The surface this nanobody is modelled to cover is a patch of helices and loops on a diatom hemoglobin, where acidic, basic and nonpolar side chains lie close together. Every structure and binding effect described here is computed, not measured.

The target sequence: MSKQELQHRAYKASGVSYEESLRVTQLVPCLYKRLGYELGCEKLSQLFYDAVFEDTENVWFLNIFVSSTKREAVENQYRFFVQIFGGPDLYKQKKGKYTRLVGRHAAYPIGHTAADHWVKHMEDAMNEHPNLNKLHKSNNDDNDNNNKNDNNNRMNENNIIETKEAMRLYFRYTAHYIVVAKEYMRDDQLSGGTGVDEGRVW

The starting nanobody: QVQLQESGGGLVQAGGSLRLSCKASGIPVSLLRMTWYRQAPGKERELVALIKPSGKSGTVDSVKGRFTISRDNVQNTVYLEMNNLKPEDTAVYYCNAQVRRLNDEYWGQGTQVTVSS

This is the structural model for those sequences.
Amino acid sequence: MSKQELQHRAYKASGVSYEESLRVTQLVPCLYKRLGYELGCEKLSQLFYDAVFEDTENVWFLNIFVSSTKREAVENQYRFFVQIFGGPDLYKQKKGKYTRLVGRHAAYPIGHTAADHWVKHMEDAMNEHPNLNKLHKSNNDDNDNNNKNDNNNRMNENNIIETKEAMRLYFRYTAHYIVVAKEYMRDDQLSGGTGVDEGRVW
Amino acid sequence: QVQLQESGGGLVQAGGSLRLSCKASGIPVSLLRMTWYRQAPGKERELVALIKPSGKSGTVDSVKGRFTISRDNVQNTVYLEMNNLKPEDTAVYYCNAQVRRLNDEYWGQGTQVTVSS
């Protein structure tokens, strides 16, 4: 299956085109700074996994992550965020480990419903993230008497909207692309092939 | 600091019931996210049920209506009540505790549940 076909199936499943998913790259490297560097990326991942581990209505979703501890999941995910959003390449140094690898050995199959649920938790985490929270004032508290790095981490409301939309498009597309790529890998392995390396978007 | 001890496993015929207990020490269970996992021979460990500090709880679909997780704050114990047991419920059952918003978790030693047909 060609890369274009995988991208098309991801578009059909997510409602987000490959081109739309690339909007985050137009904000790189500013996006890394906007989120608050490594600590901001870690905060996003922490918020996401706190919500996942506290979800009593969709307990099945936790079984997607049973191959790693919560600590390992948070660390792998935020290093990936650092890389994707324009920070240093911490993720490649961990030999390509990514939360999507959960599906290799998960007892629960990963499908488009799981991707939707993943996106919901990530969007909730984005809404709670201190640098993406619209409750940050617009009163021009711009004086440099704020805490260290406050001006480096703050965004006006338009930048928050822009950043969240770019991230939403990226995450929605990518979560569904992972499902499509994984389905192709299973079919290819049944036929004896191993042509899933193009899916290393993981 | 936090220690967990499971009990209540055993051999039961299909259709029967068991109640597993997980007694915690070192911290009140009302502050813990408590989870039951199970692992059958040759299979990956799977989450079965959880209860949050607030008292809200949930189960996976395969045991919904048959398994209930509950908590006794006085005895500092979490329970898994298992009804209408099936051979596929045969596994070692583990309790797990996590203090809210921390990433560290604590595990019990496990208790065997065997359901004969």

Numbering runs sequentially along each chain, not by an antibody scheme. Each mutant is built on and compared with the reference, the best design so far.

What does D104N do in the nanobody's CDR3, given that the starting design has no reliable placement on the target? Computed binding goes down, and D104 stays. The mutant cannot be placed reliably either, so contacts do not explain the cost of removing this charge.

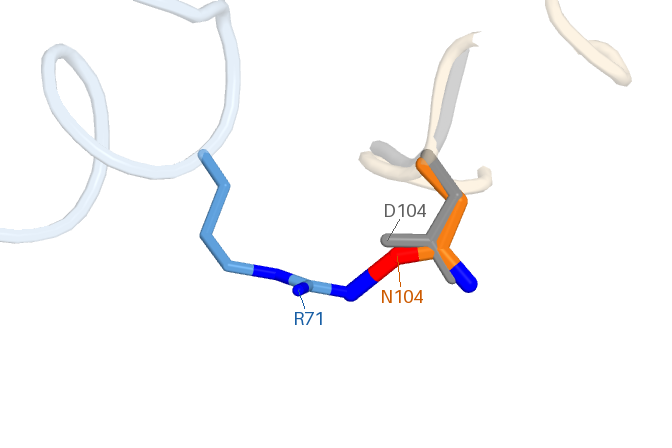
D104N near target R71, with the old side chain gray, the new one orange and the target's residues blue. Dashes in these pictures mark polar contacts in a single prediction; the text follows the consensus of the predictions, so the two can differ.

How about R33K in CDR1, where the arginine likewise has no established partner? The predicted effect is negative. Lysine keeps the charge, but the complex remains too uncertain to suggest a reason.

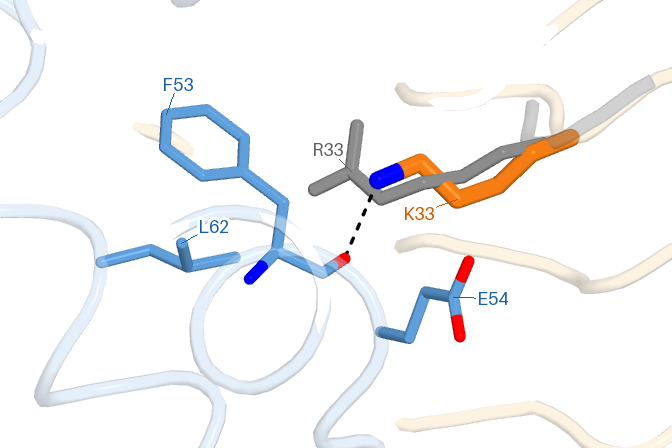
R33K with target F53, E54 and L62.

Does S57T, at a CDR2 serine whose contacts are also unknown, make a difference? This mutant comes out ahead in the prediction and becomes the reference. The nanobody now has a credible placement, although T57 only grazes target T56, too little contact to explain the gain.

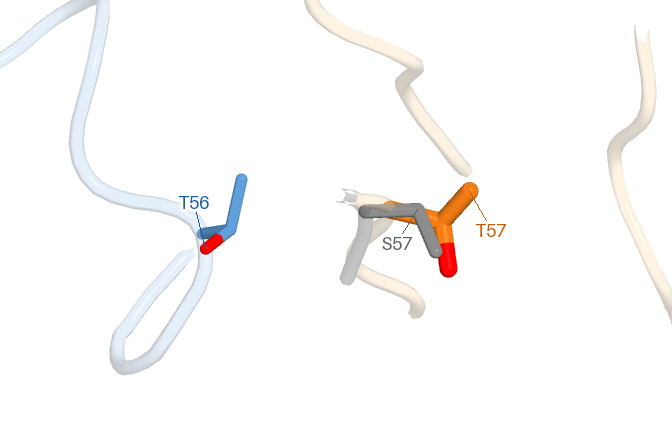
S57T beside target T56.

What follows from R100S, at a CDR3 arginine that forms a salt bridge with target E54? Computed binding drops sharply. The placement becomes uncertain again, which suggests that the charge pair, impossible for serine, helps anchor the loop.

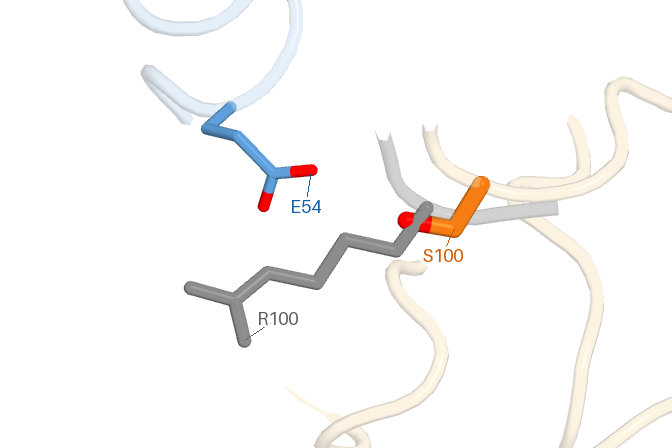
R100S beside target E54.

How does L50V + L102P fare, when L50 in CDR2 rests against target T56 and V59, and the backbone of L102 in CDR3 hydrogen-bonds to target K70? The calculation strongly disfavors it, and no dependable complex emerges. Valine may be too short, or proline may distort the loop, but the two effects cannot be separated.

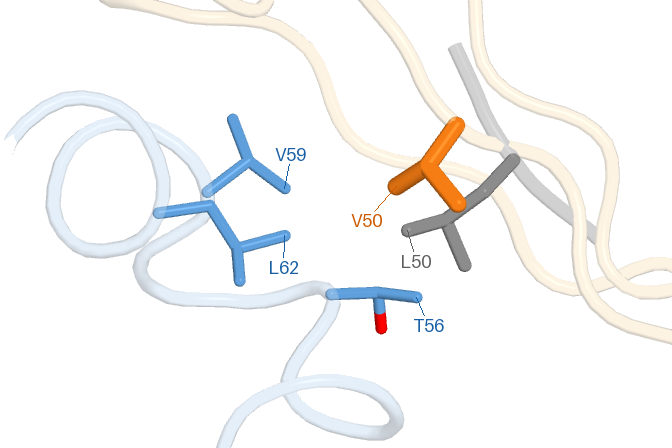
L50V with target T56, V59 and L62.

In CDR3, N103 hydrogen-bonds to target Q46 and lies against R71, so what does N103V do? It falls far behind in the prediction. The mutant has no settled position, plausibly because valine's side chain cannot form hydrogen bonds.

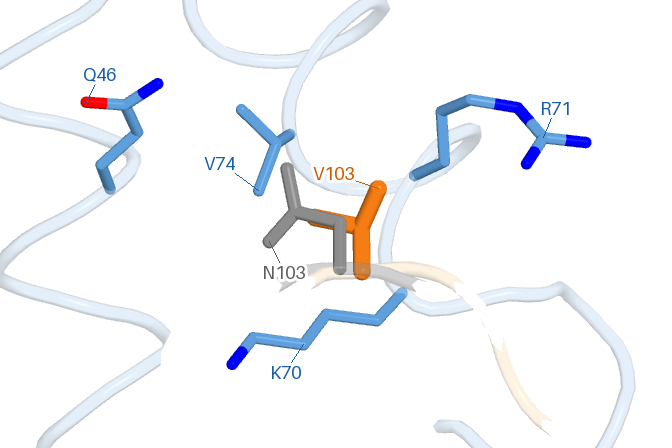
N103V with target Q46, K70, R71 and V74.

And R101S, at a CDR3 arginine that leans on target D50? The predicted effect is strongly negative, with no trustworthy placement. A long, positive side chain probably suits this acidic part of the target better than a small, neutral one.

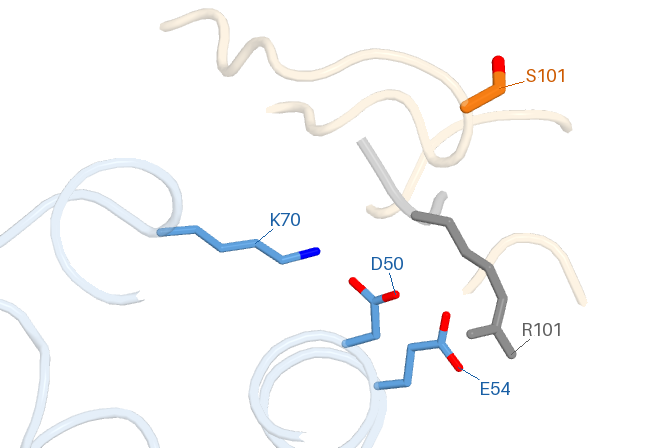
R101S laid onto the reference's pose, with target D50, E54 and K70.

What comes of Q98L + L102S in CDR3, where Q98 just brushes target F53 and K70, and the L102 backbone bonds to K70? Computed binding goes up greatly, and both substitutions join S57T in the reference. L98 sits against F53 and K70, while the S102 backbone bonds to target R71. Elsewhere, binder R100 gains contact with target D50, binder N103 touches and hydrogen-bonds to K70, and binder K52 loses a hydrogen bond to the backbone of target E54. Leucine may suit the aromatic ring and the lysine's hydrocarbon stem, and serine may let the loop settle, but neither can be credited alone.

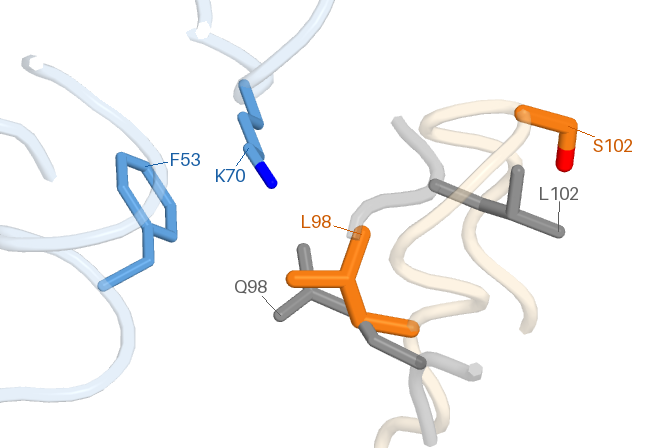
Q98L + L102S with target F53 and K70.

With that leucine against target F53 and K70, what happens with L98P? The mutant is heavily disfavored by the calculation and cannot be placed with confidence. Proline likely gives up leucine's reach while constraining the CDR3 backbone.

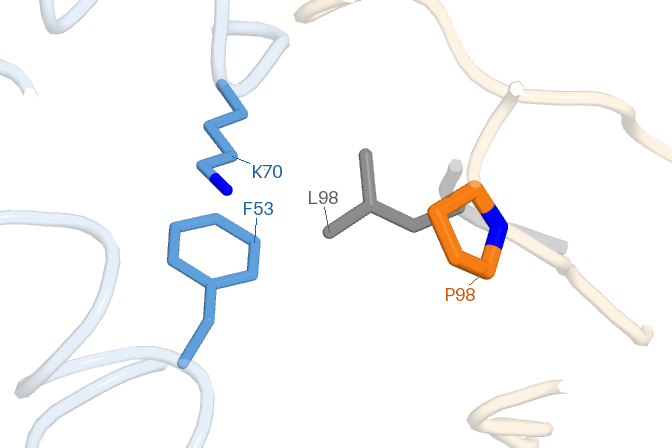
L98P with target F53 and K70.

Where does K52R lead, at a CDR2 lysine lying against target E54 and T56? Computed binding goes down steeply. Arginine keeps both contacts and adds a hydrogen bond to the E54 backbone, so the contacts alone do not explain the loss. Its larger head group may be hard to accommodate.

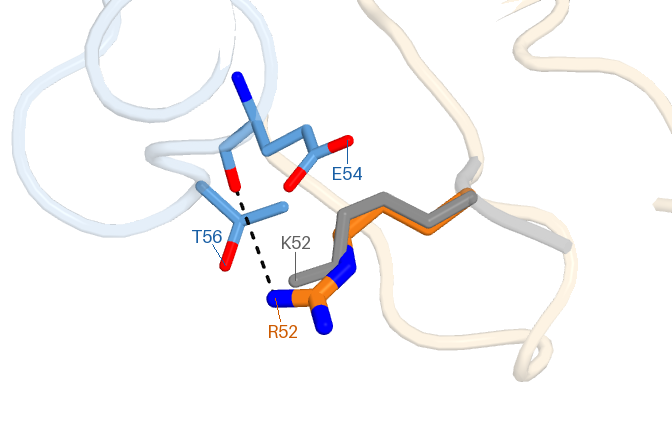
K52R with target E54 and T56.

Now that N103 hydrogen-bonds to target Q46 and K70 and nestles against K70 and R71, how does N103K do? It comes out far behind in the prediction, without a reliable complex. Lysine brings positive charge near two basic residues, and together with the valine result this suggests that the small, neutral amide matters.

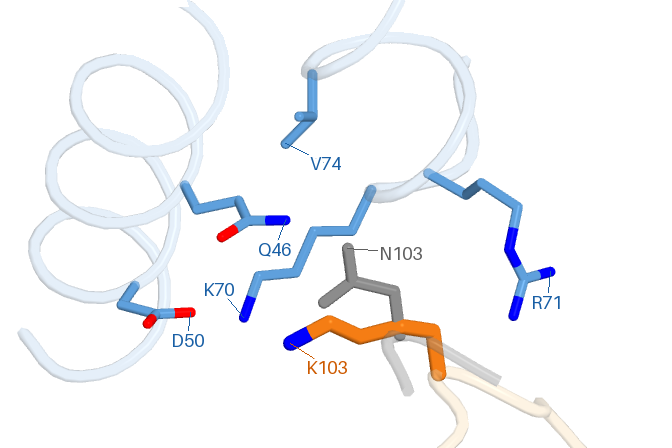
N103K with target Q46, D50, K70, R71 and V74.

What is the effect of L50N, at the CDR2 leucine that now rests on target T56? The predicted effect is large and negative. The placement becomes doubtful, perhaps because asparagine, though similar in size, cannot supply leucine's nonpolar surface.

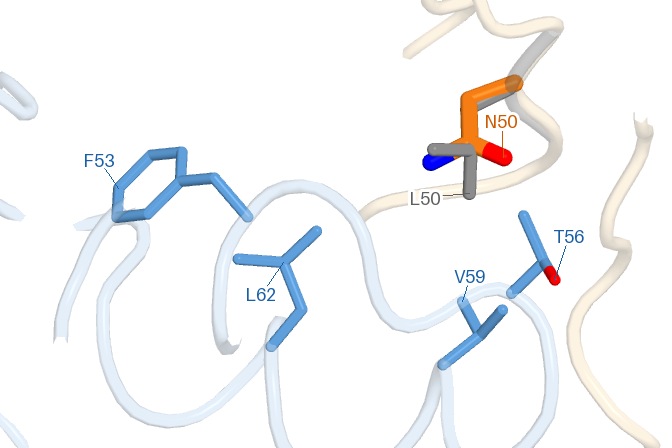
L50N laid onto the reference's pose, with target F53, T56, V59 and L62.

What if the same leucine against target T56 is changed by L50H? Computed binding again drops a long way, and no clear placement results. A polar ring seems no better a stand-in for a hydrophobic side chain than an amide is.

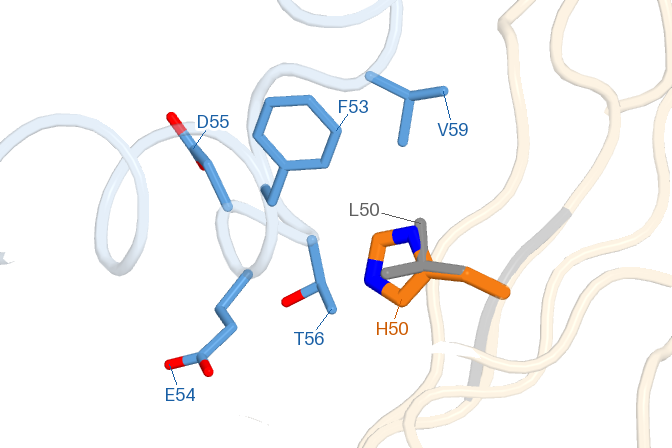
L50H laid onto the reference's pose, with target F53, E54, D55, T56 and V59.

How does L98D play out, putting an acid where leucine meets target F53 and K70? The calculation disfavors it, though less than proline. D98 touches K70 and forms a salt bridge with it, but leaves F53. Binder R33 also leaves F53 for target D50 and E54, forming a salt bridge with D50, while binder R100 stops packing against D50. The new charge pairs apparently do not repay the contacts lost around F53.

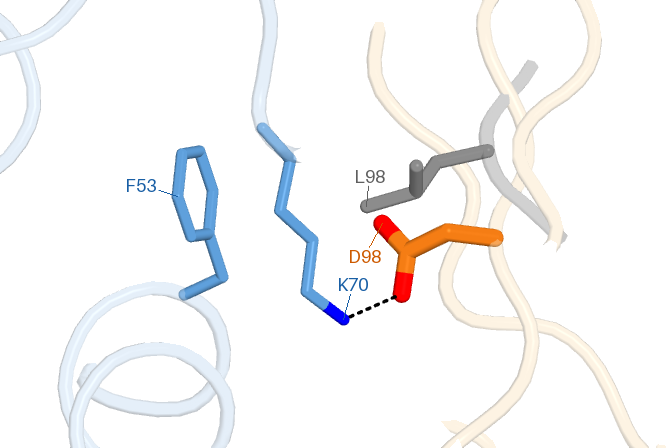
L98D with target F53 and K70.

What about R33Q + R100K, when R33 lies on target F53 and bonds to its backbone, and R100 touches and forms salt bridges with target D50 and E54? The pair lands far behind in the prediction. Q33 keeps only the hydrogen bond, and K100 touches both acids but bridges only to E54. Binder L50 and L98 also lose target T56 and F53, respectively. Either arginine, or both, may account for the decline.

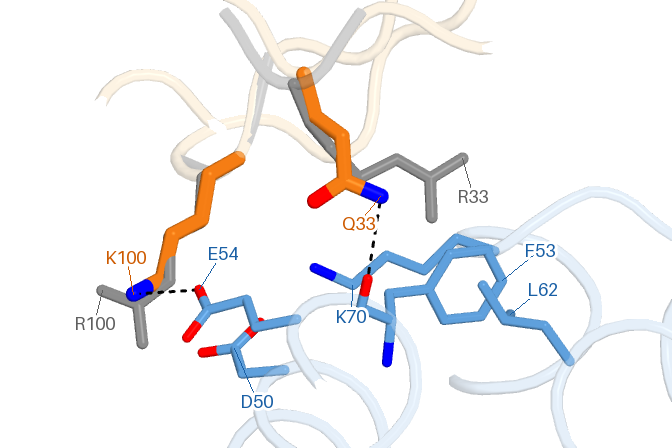
R33Q + R100K with target D50, F53, E54, L62 and K70.

What does K52I bring to the CDR2 site that contacts target E54 and T56? The predicted effect is positive, and the reference takes on I52. Both contacts persist, and framework V60 now meets target V59. A compact, nonpolar side chain may let this face seat more closely, with no need for a charge opposite E54.

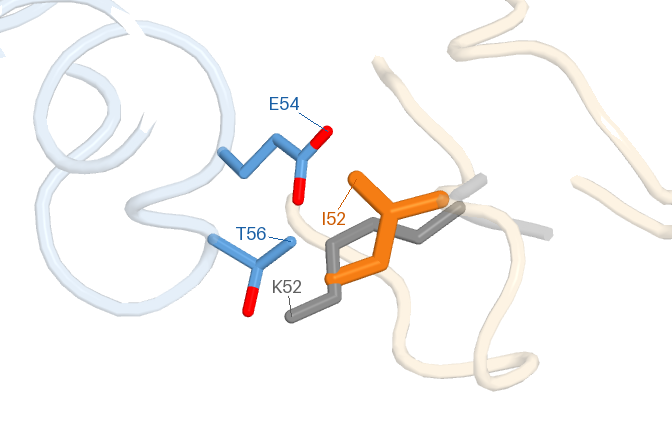
K52I with target E54 and T56.

And if I52Y replaces that isoleucine against target E54 and T56? Computed binding falls sharply, so I52 stays. Tyrosine keeps both contacts and hydrogen-bonds to the backbone of target D55. Binder Y37 and K56 gain target V66 and T56, respectively, but binder L50 trades target T56 and L62 for V59, which binder V60 loses. The bulky ring probably pushes its neighbors into a poorer fit.

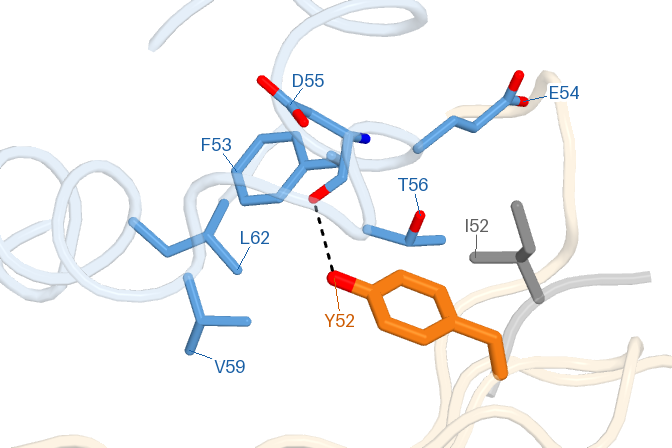
I52Y with target F53, E54, D55, T56, V59 and L62.

The best design overall carries K52I + S57T + Q98L + L102S. It comes out far ahead of the start in the prediction and has a confidently modelled interface.

Its sequence: QVQLQESGGGLVQAGGSLRLSCKASGIPVSLLRMTWYRQAPGKERELVALIIPSGKTGTVDSVKGRFTISRDNVQNTVYLEMNNLKPEDTAVYYCNALVRRSNDEYWGQGTQVTVSS

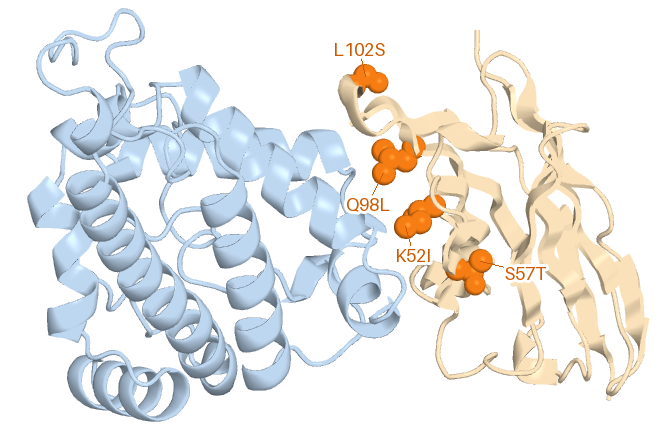
The whole final complex, with the target pale blue, the binder pale orange and the side chains that differ from the start as orange spheres.

Against this target, the predictions favor a CDR3 with leucine at 98 against target F53 and K70, arginines at 100 and 101 near the acidic D50 and E54, and asparagine at 103 to hydrogen-bond with Q46 and K70. Binder D104 and the backbone of S102 engage target R71, while R33 in CDR1 lies on F53. In CDR2, the calculation prefers medium-sized aliphatic side chains, with L50 on target T56 and L62 and I52 on E54 and T56, and it prefers threonine to serine at 57. Binder E105 and framework R45, E46, L47 and V60 complete the modelled interface, though no mutant tests them.

The predictions disfavor polar residues at 50, bulky ones at 52, proline or aspartate at 98, valine or lysine at 103, and loss of the interface arginines. An added hydrogen bond or salt bridge does not by itself raise computed binding, particularly when the surrounding packing suffers.